Engineer: The target is the YbjN domain-containing protein from Rhodopirellula baltica: MEPFVPAIWNVLHDGGIQRIEGTIPGDIHVHVSIEYLRERFGDEGDTIIVTLFDCDVFSHRLNNAEHAVSDLTAIANESLTILSTEMEGPLCRVFTGVGVLEVRCDGGAISLDSGRNVSLEELISVAEAYLDEWELRSKSSR

The starting minibinder is: QITYLPIVEIFRSKKKPYLRLKLIEYERDDDDDDDDDDKYSLLWGKMLRVKDIDEAKEVAKEFGFDPSKIKIIDL

Co-folded model of the target and the binder:
Amino acid sequence: MEPFVPAIWNVLHDGGIQRIEGTIPGDIHVHVSIEYLRERFGDEGDTIIVTLFDCDVFSHRLNNAEHAVSDLTAIANESLTILSTEMEGPLCRVFTGVGVLEVRCDGGAISLDSGRNVSLEELISVAEAYLDEWELRSKSSR
Amino acid sequence: QITYLPIVEIFRSKKKPYLRLKLIEYERDDDDDDDDDDKYSLLWGKMLRVKDIDEAKEVAKEFGFDPSKIKIIDL
């Protein structure tokens, strides 16, 4: 089975980080705005929430900056877009276009801002359905 | 001044024997000087089925994208 944490970030590709709650070390709740994916669930709300368990690293370094920022409110205020991930040992590196978000934690969970829990498999299936629909539109658009 | 942003990505699924190649070009009008408001307008986009990374690179190049810029997203 794929490591859970990188897969969560990958399925949320193009999502915007709106709010981050919690403490380091501790559990972190990341509220992600990703309309084309979130709207497929039907529940009222606008975000998908990623809960990261027992994080001891959560920081963002802007491109060309000497120092990373670990203050969660400051990171959230950057309105970062989730692009791609890579693993560096136990560290998950999330590329944001303007920098790199580094995360180390003991797993995660997904929920909607409606309170509904969502499995990673379910979220991946929803994302793949969106990609299938886009592929069909691309074929029909010439 | 208009800035063009090309995006080329591959979505790789464990459930499928093929890859999806995302080709997008955005444009940004720099006349709105709000650094926190990245107003990128979609110029065009395609999601294409390709059999492997070598085909993805060939197709990306045919559409004028830089294949060295491809990012792989594992689902």

Analyst: All structures and binding outcomes here are computed predictions, not measurements.

Engineer: What do binder mutations R49F and I53L do? R49, on strand 3, forms a salt bridge with target E135, while helical I53 has no stable target contact.

Analyst: The pair is predicted to diminish binding sharply. Phenylalanine cannot keep that bridge, but with no reliable pose, the cause stays open.

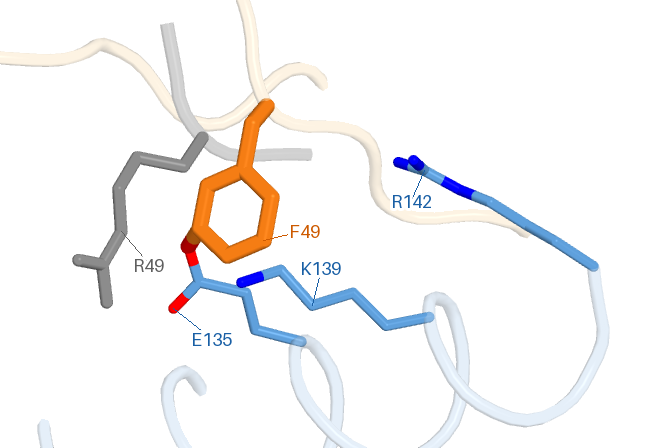
R49F beside target E135, K139 and R142, with the old side chain gray, the new one orange and target residues blue. Throughout, dashed lines are the polar contacts of just the one model drawn; the text goes by what most predictions agree on, which may be fewer bonds.

Engineer: And R49F with R20W? R20, on strand 2, lies against target L131 and bridges to D132 and E135.

Analyst: This mutant is expected to enhance affinity and becomes the running best. W20 packs against target E128, L131 and D132, hydrogen-bonding to the last. F49 rests on target E135, and binder K15 gains a salt bridge to target E128. The broad indole may cover this helix well, though neither mutation is tested alone.

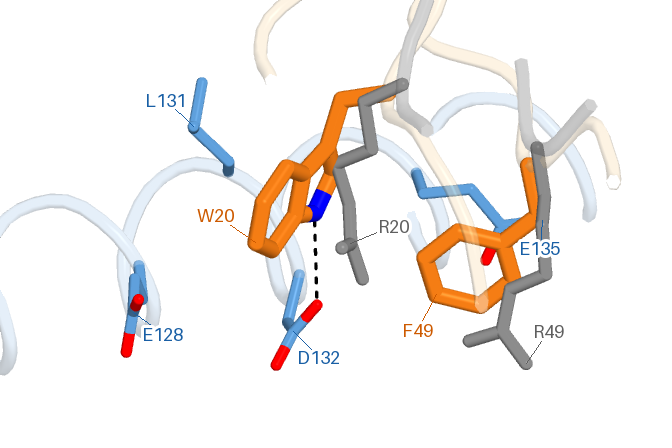
R20W and R49F with target E128, L131, D132 and E135.

Engineer: Building on that, what about M47R and D74Q? M47, on strand 3, contacts target L131, W134 and E135. The backbones of M47 and D74 hydrogen-bond to target S138 and N10, respectively.

Analyst: They are strongly disfavored by the calculation, and the binder's placement becomes uncertain. A charge at 47 may suit that largely hydrophobic patch poorly.

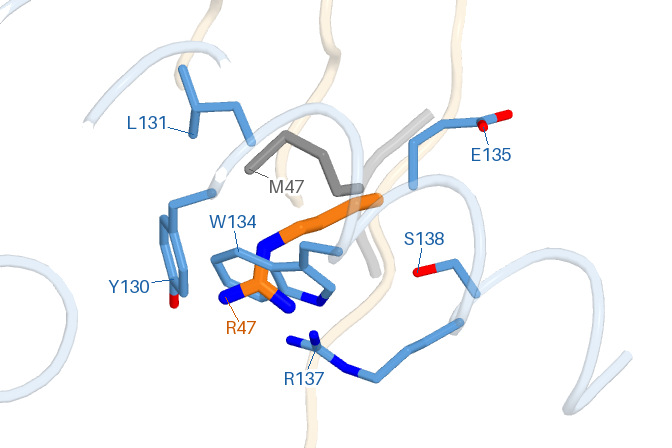
M47R overlaid on the earlier pose, near target L131, W134 and E135.

Engineer: Next are two loop mutations, D37N and L75R. D37 has no lasting contact, while L75 grazes target residues including V11, I124 and L131.

Analyst: The mutant is far inferior by the score, with no dependable pose. Arginine may be unwelcome among those nonpolar side chains, although D37N could contribute.

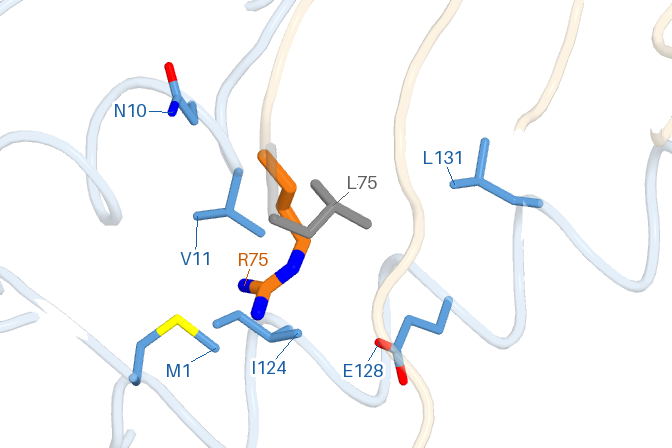
L75R overlaid on the earlier pose, near target V11, I124 and L131.

Engineer: How about F11L with K22Y? F11, on strand 1, sits against target H13 and L131. K22, on strand 2, bridges to target D14 and leans on W134.

Analyst: Affinity is expected to fall steeply. The binder shifts, L11 only brushes its partners, and W20 loses target D132. Y22 contacts target H13 and hydrogen-bonds to D14, probably too little to replace a charge pair and the packing at 11.

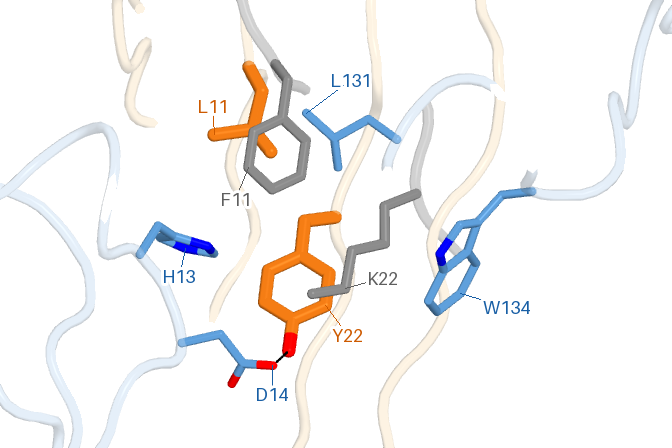
F11L and K22Y with target H13, D14, L131 and W134.

Engineer: What of K14H and L75M? Loop residue K14 pairs with target E2, and L75 makes only glancing contacts.

Analyst: The calculation heavily disfavors them and settles on no trustworthy pose. Histidine, being mostly neutral, may give up the attraction to target E2, but its effect cannot be separated from the methionine's.

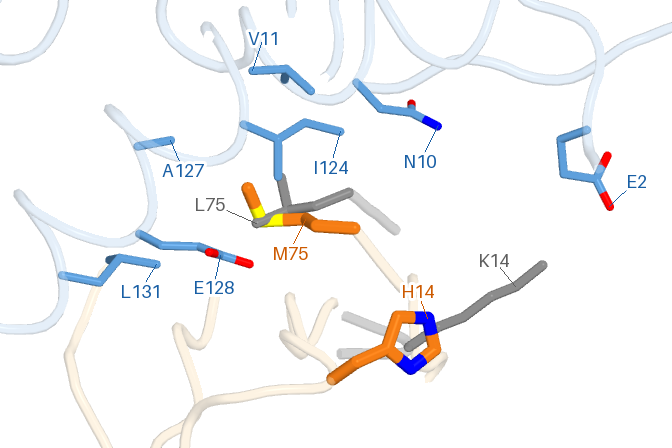
K14H and L75M with target E2, V11, I124 and L131.

Engineer: Suppose strand 3 takes M47V and L48F. M47 lies across target L131, W134 and E135, whereas L48 hardly reaches E135.

Analyst: Predicted binding is about unchanged, so neither is kept. V47 retains target W134, E135 and the backbone bond to S138, and F48 meets target R142. Binder G45 and K46 add hydrogen bonds, without net benefit. A smaller nonpolar residue seems sufficient at 47.

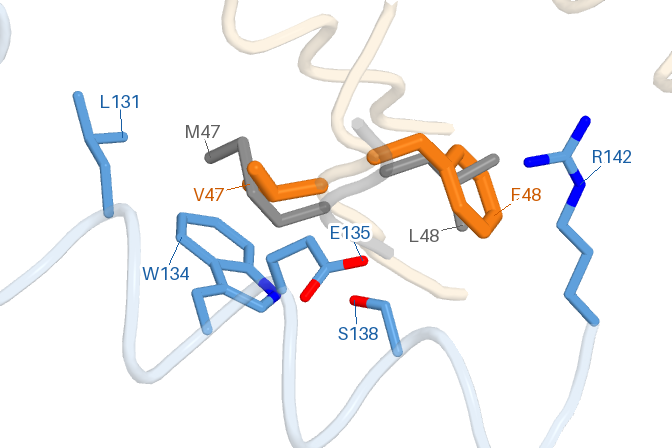
M47V and L48F with target W134, E135, S138 and R142.

Engineer: And K15H with W20K? Loop residue K15 bonds to target S125 and E128, and W20 covers target E128, L131 and D132.

Analyst: These are predicted to diminish binding greatly, and no clear pose emerges. Lysine complements the nearby acids in charge, but probably cannot replace the indole's flat surface. The bridge from 15 may go too.

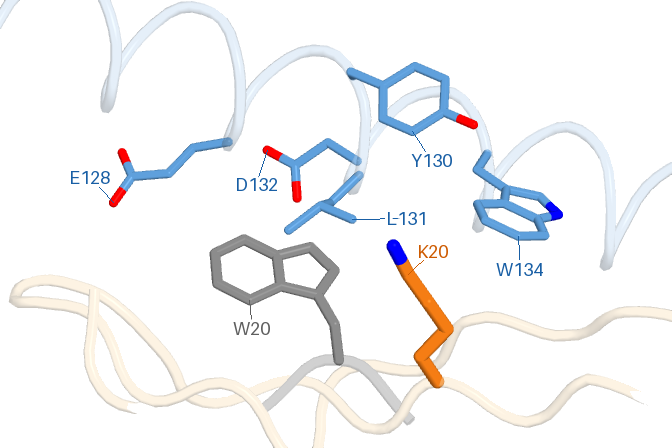
W20K overlaid on the earlier pose, near target E128, L131 and D132.

Engineer: What happens with K22Q and L48K? K22 engages target D14 and W134, while L48 skims target E135.

Analyst: By the score, this is much inferior. Q22 holds no stable contact, K48 still only skims target E135, and binder K46 and M47 lose some packing. Losing the bridge to target D14 is a likely cause.

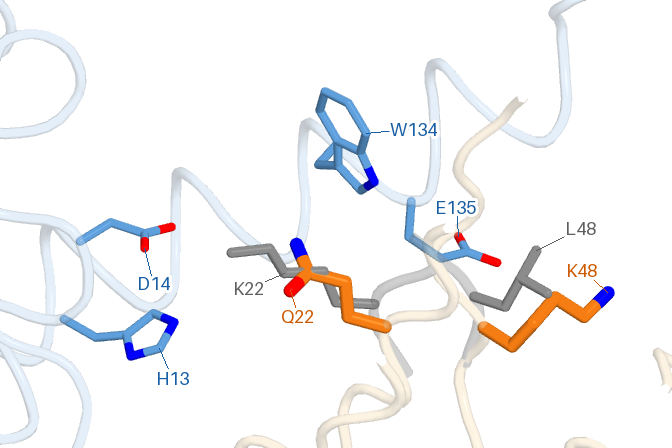
K22Q and L48K with target D14, W134 and E135.

Engineer: Then W20S and D36E? W20 spans target E128, L131 and D132, and loop residue D36 has no regular partner.

Analyst: They are expected to reduce affinity severely, leaving no reliable placement. Serine's small size at a packing position is a likelier explanation than the conservative loop change.

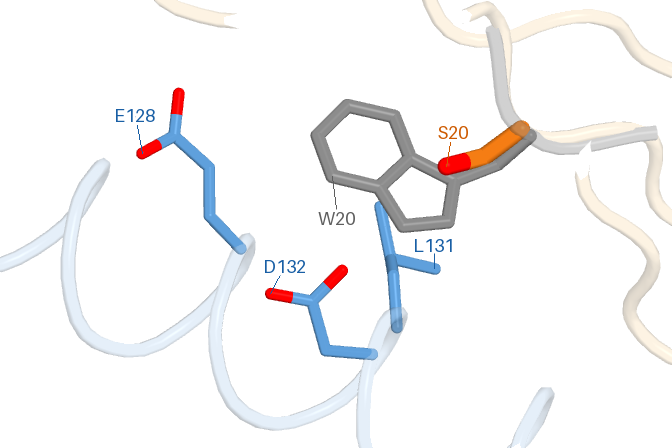
W20S overlaid on the earlier pose, near target E128, L131 and D132.

Engineer: How do K15Q and Y18F fare? In this loop, K15 reaches target S125 and E128, and Y18 hydrogen-bonds to target D132.

Analyst: The calculation shows little preference, and the running best stays. Q15 loses its partners and F18 scarcely meets target D132. These polar links appear dispensable, perhaps because water competes for them.

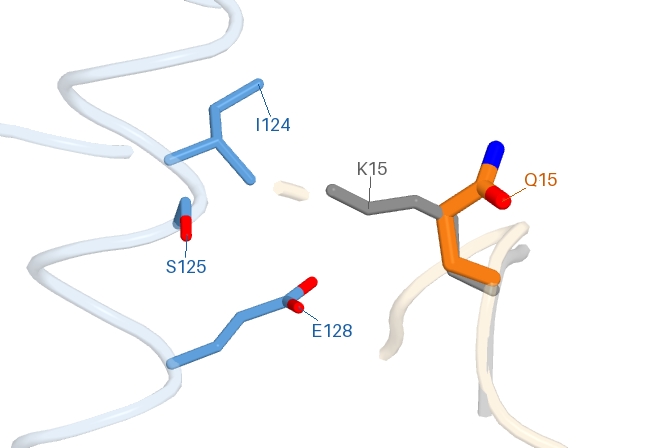
K15Q with target I124, S125 and E128.

Engineer: What about K46V and I73Y? K46, on strand 3, touches target S138. I73, on strand 4, nestles against target N10, H13 and S84.

Analyst: That mutant is disfavored by the calculation. Y73 keeps target H13 and S84 but not N10, and V46 makes only faint contact. Binder D74 loses its backbone bond to target N10, and binder I24 leaves target W134. The bulkier ring may displace strand 4.

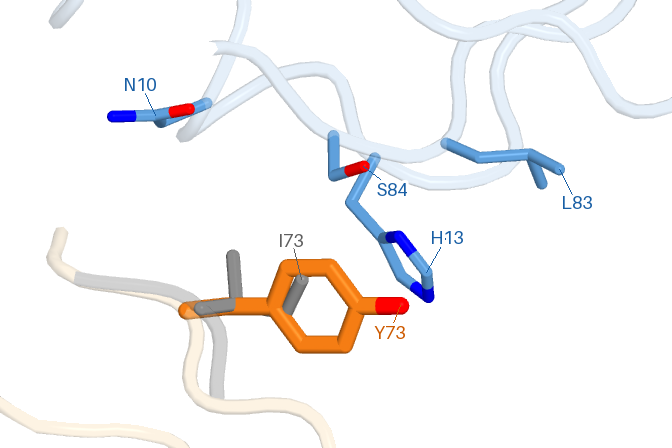
I73Y with target N10, H13, L83 and S84.

Engineer: And E9A with M47F? E9, on strand 1, hydrogen-bonds to target H13, and M47 contacts target L131, W134, E135 and S138.

Analyst: Binding is predicted to diminish markedly. A9 hardly reaches target H13, and F47 keeps only target L131 and W134. The pose moves, with binder K22 and I24 coming off target W134. Crowding at 47, the missing bond at 9, or both could be responsible.

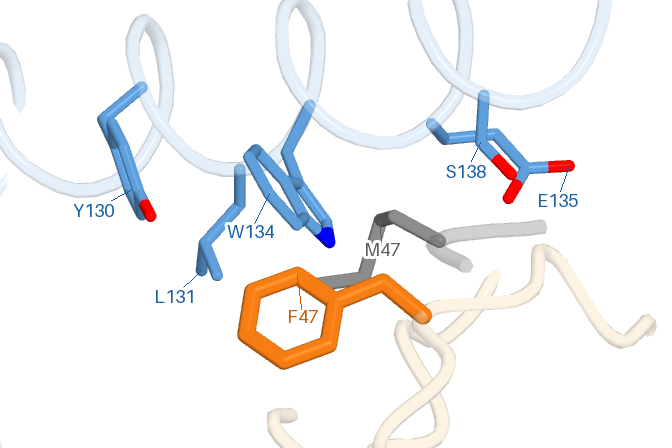
M47F with target L131, W134, E135 and S138.

Engineer: What if K15R accompanies K22Y? The two lysines bridge to target E128 and D14, respectively.

Analyst: The result is far inferior by the score. R15 preserves its bridge, but Y22 only rests on target W134, and binder I24 and K46 lose contacts. This again suggests that the charge at 22 matters.

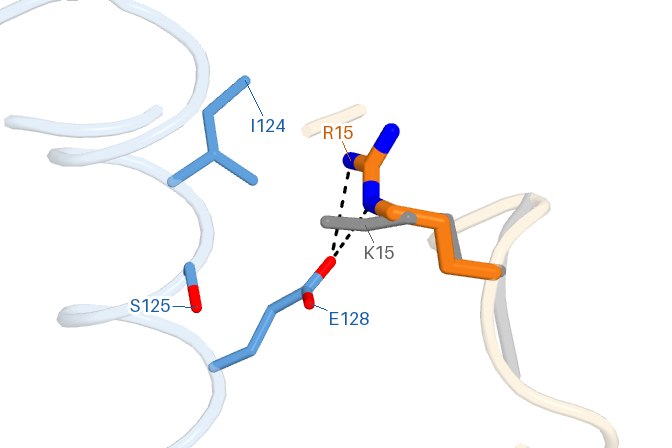
K15R with target I124, S125 and E128.

Engineer: Consider S13A and K46E. Binder loop residue S13 hydrogen-bonds to target E128, and K46 lies against target S138.

Analyst: Expected affinity stays roughly level, so both are set aside. A13 packs against target E128, and E46 bridges to target R142. Meanwhile, binder K15 loses its bonds and M47 leaves target L131, so gains and losses may cancel.

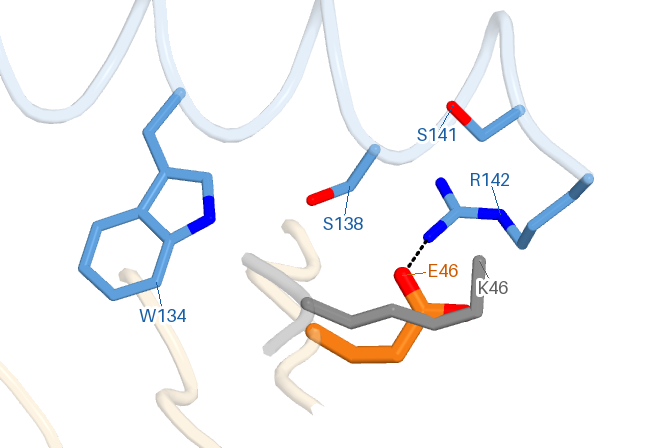
K46E with target S138, S141 and R142.

Engineer: How about D34Y with M47V? Loop residue D34 has no persistent contact, while M47 covers target L131, W134 and E135.

Analyst: This pair is predicted to boost binding and becomes the running best. V47 keeps target W134, E135 and the backbone bond to S138, while Y34 finds no steady partner. The contacts don't explain the gain. Valine suits strands, and removing an aspartate may ease repulsion from this acidic target, but neither effect is isolated.

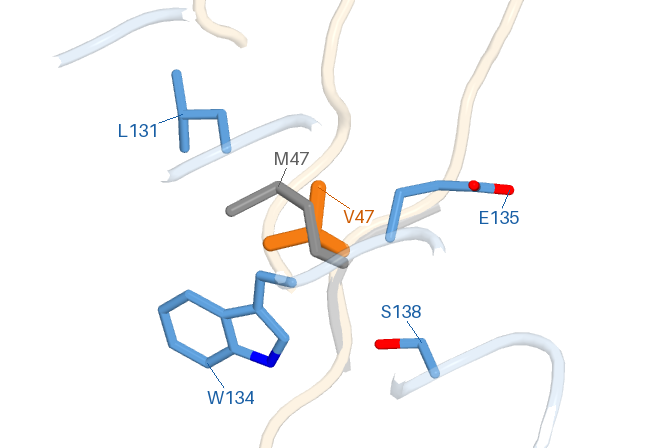
M47V with target L131, W134, E135 and S138.

Engineer: From there, what do K15R and I53L do? K15 bonds to target S125 and E128, and I53 has no stable target contact.

Analyst: They are about equal to the running best by the score and are not kept. R15 retains the bridge to target E128 and trades S125 for I124, apparently an even exchange. L53 stays unengaged.

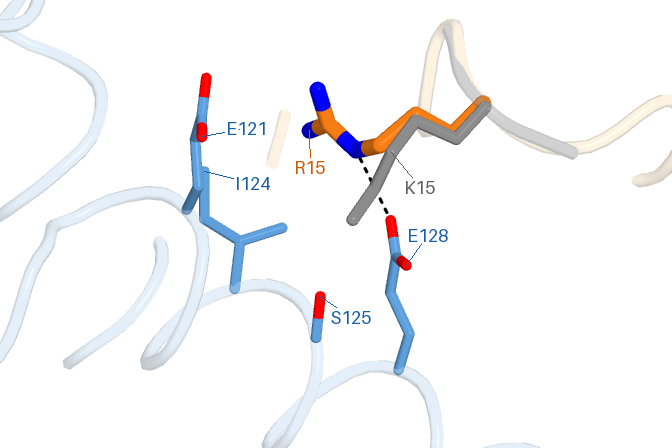
K15R with target E121, I124, S125 and E128.

Engineer: And W20R with K22L? W20 lies on target E128, L131 and D132, while K22 holds target D14 and W134.

Analyst: The calculation strongly disfavors this mutant, and its pose is unresolved. Removing both the indole and the charge at 22 plausibly deprives strand 2 of its main anchors.

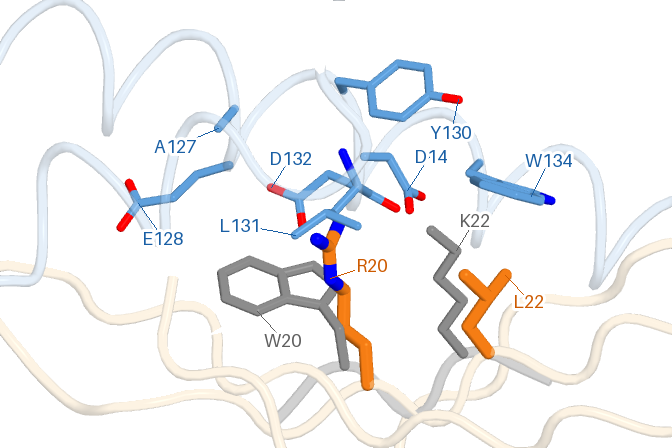
W20R and K22L overlaid on the earlier pose, near target D14, L131, D132 and W134.

Engineer: What about L48P and F49Y? L48 brushes target E135 and S138, and F49 rests on target E135.

Analyst: They are expected to reduce affinity. Y49 keeps that packing and adds a hydrogen bond to target D132, but binder V47 loses target E135. Proline lacks a backbone NH and may distort strand 3.

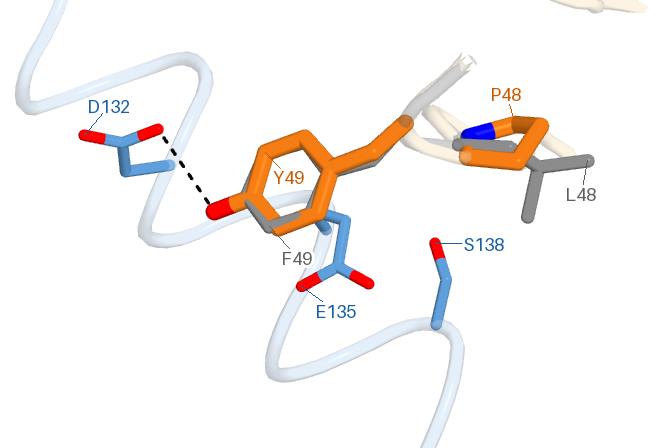
L48P and F49Y with target D132, E135 and S138.

Engineer: Which design is best overall?

Analyst: The one carrying R20W, D34Y, M47V and R49F: QITYLPIVEIFRSKKKPYLWLKLIEYERDDDDDYDDDDKYSLLWGKVLFVKDIDEAKEVAKEFGFDPSKIKIIDL

It is far superior to the start by the score, and its interface is predicted with confidence.

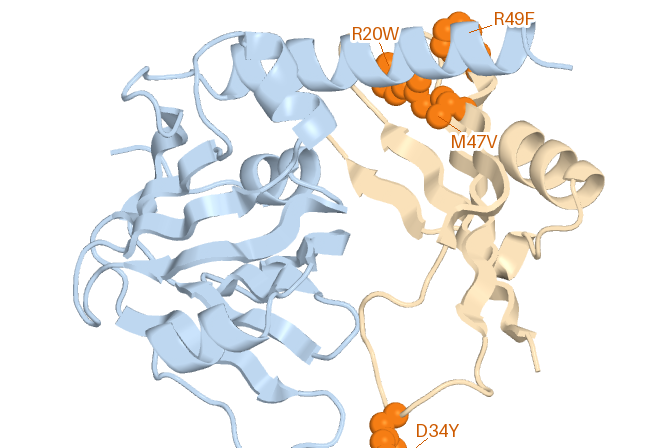
The final complex, with the target pale blue, the binder pale orange and the side chains changed from the start as orange spheres.

Engineer: What does this target want from a binder?

Analyst: The predictions favor nonpolar packing along the target helix from E128 to S138, plus a charge pair with target D14. On the binder, that means tryptophan at 20, lysine at 22, a modest nonpolar residue such as valine at 47, and phenylalanine at 49 when W20 accompanies it. They also favor retaining binder E9, F11 and I73 around target H13, binder I24 against target W134, and the backbone bonds to target N10 and S138. Binder positions 13, 15, 18 and 46 appear more adaptable.

Since the mutations came in pairs, individual roles are inferred. With that caution, the predictions argue against small or positively charged residues at 20, neutral ones at 22, arginine or phenylalanine at 47, proline at 48, and replacing L75 with arginine or methionine.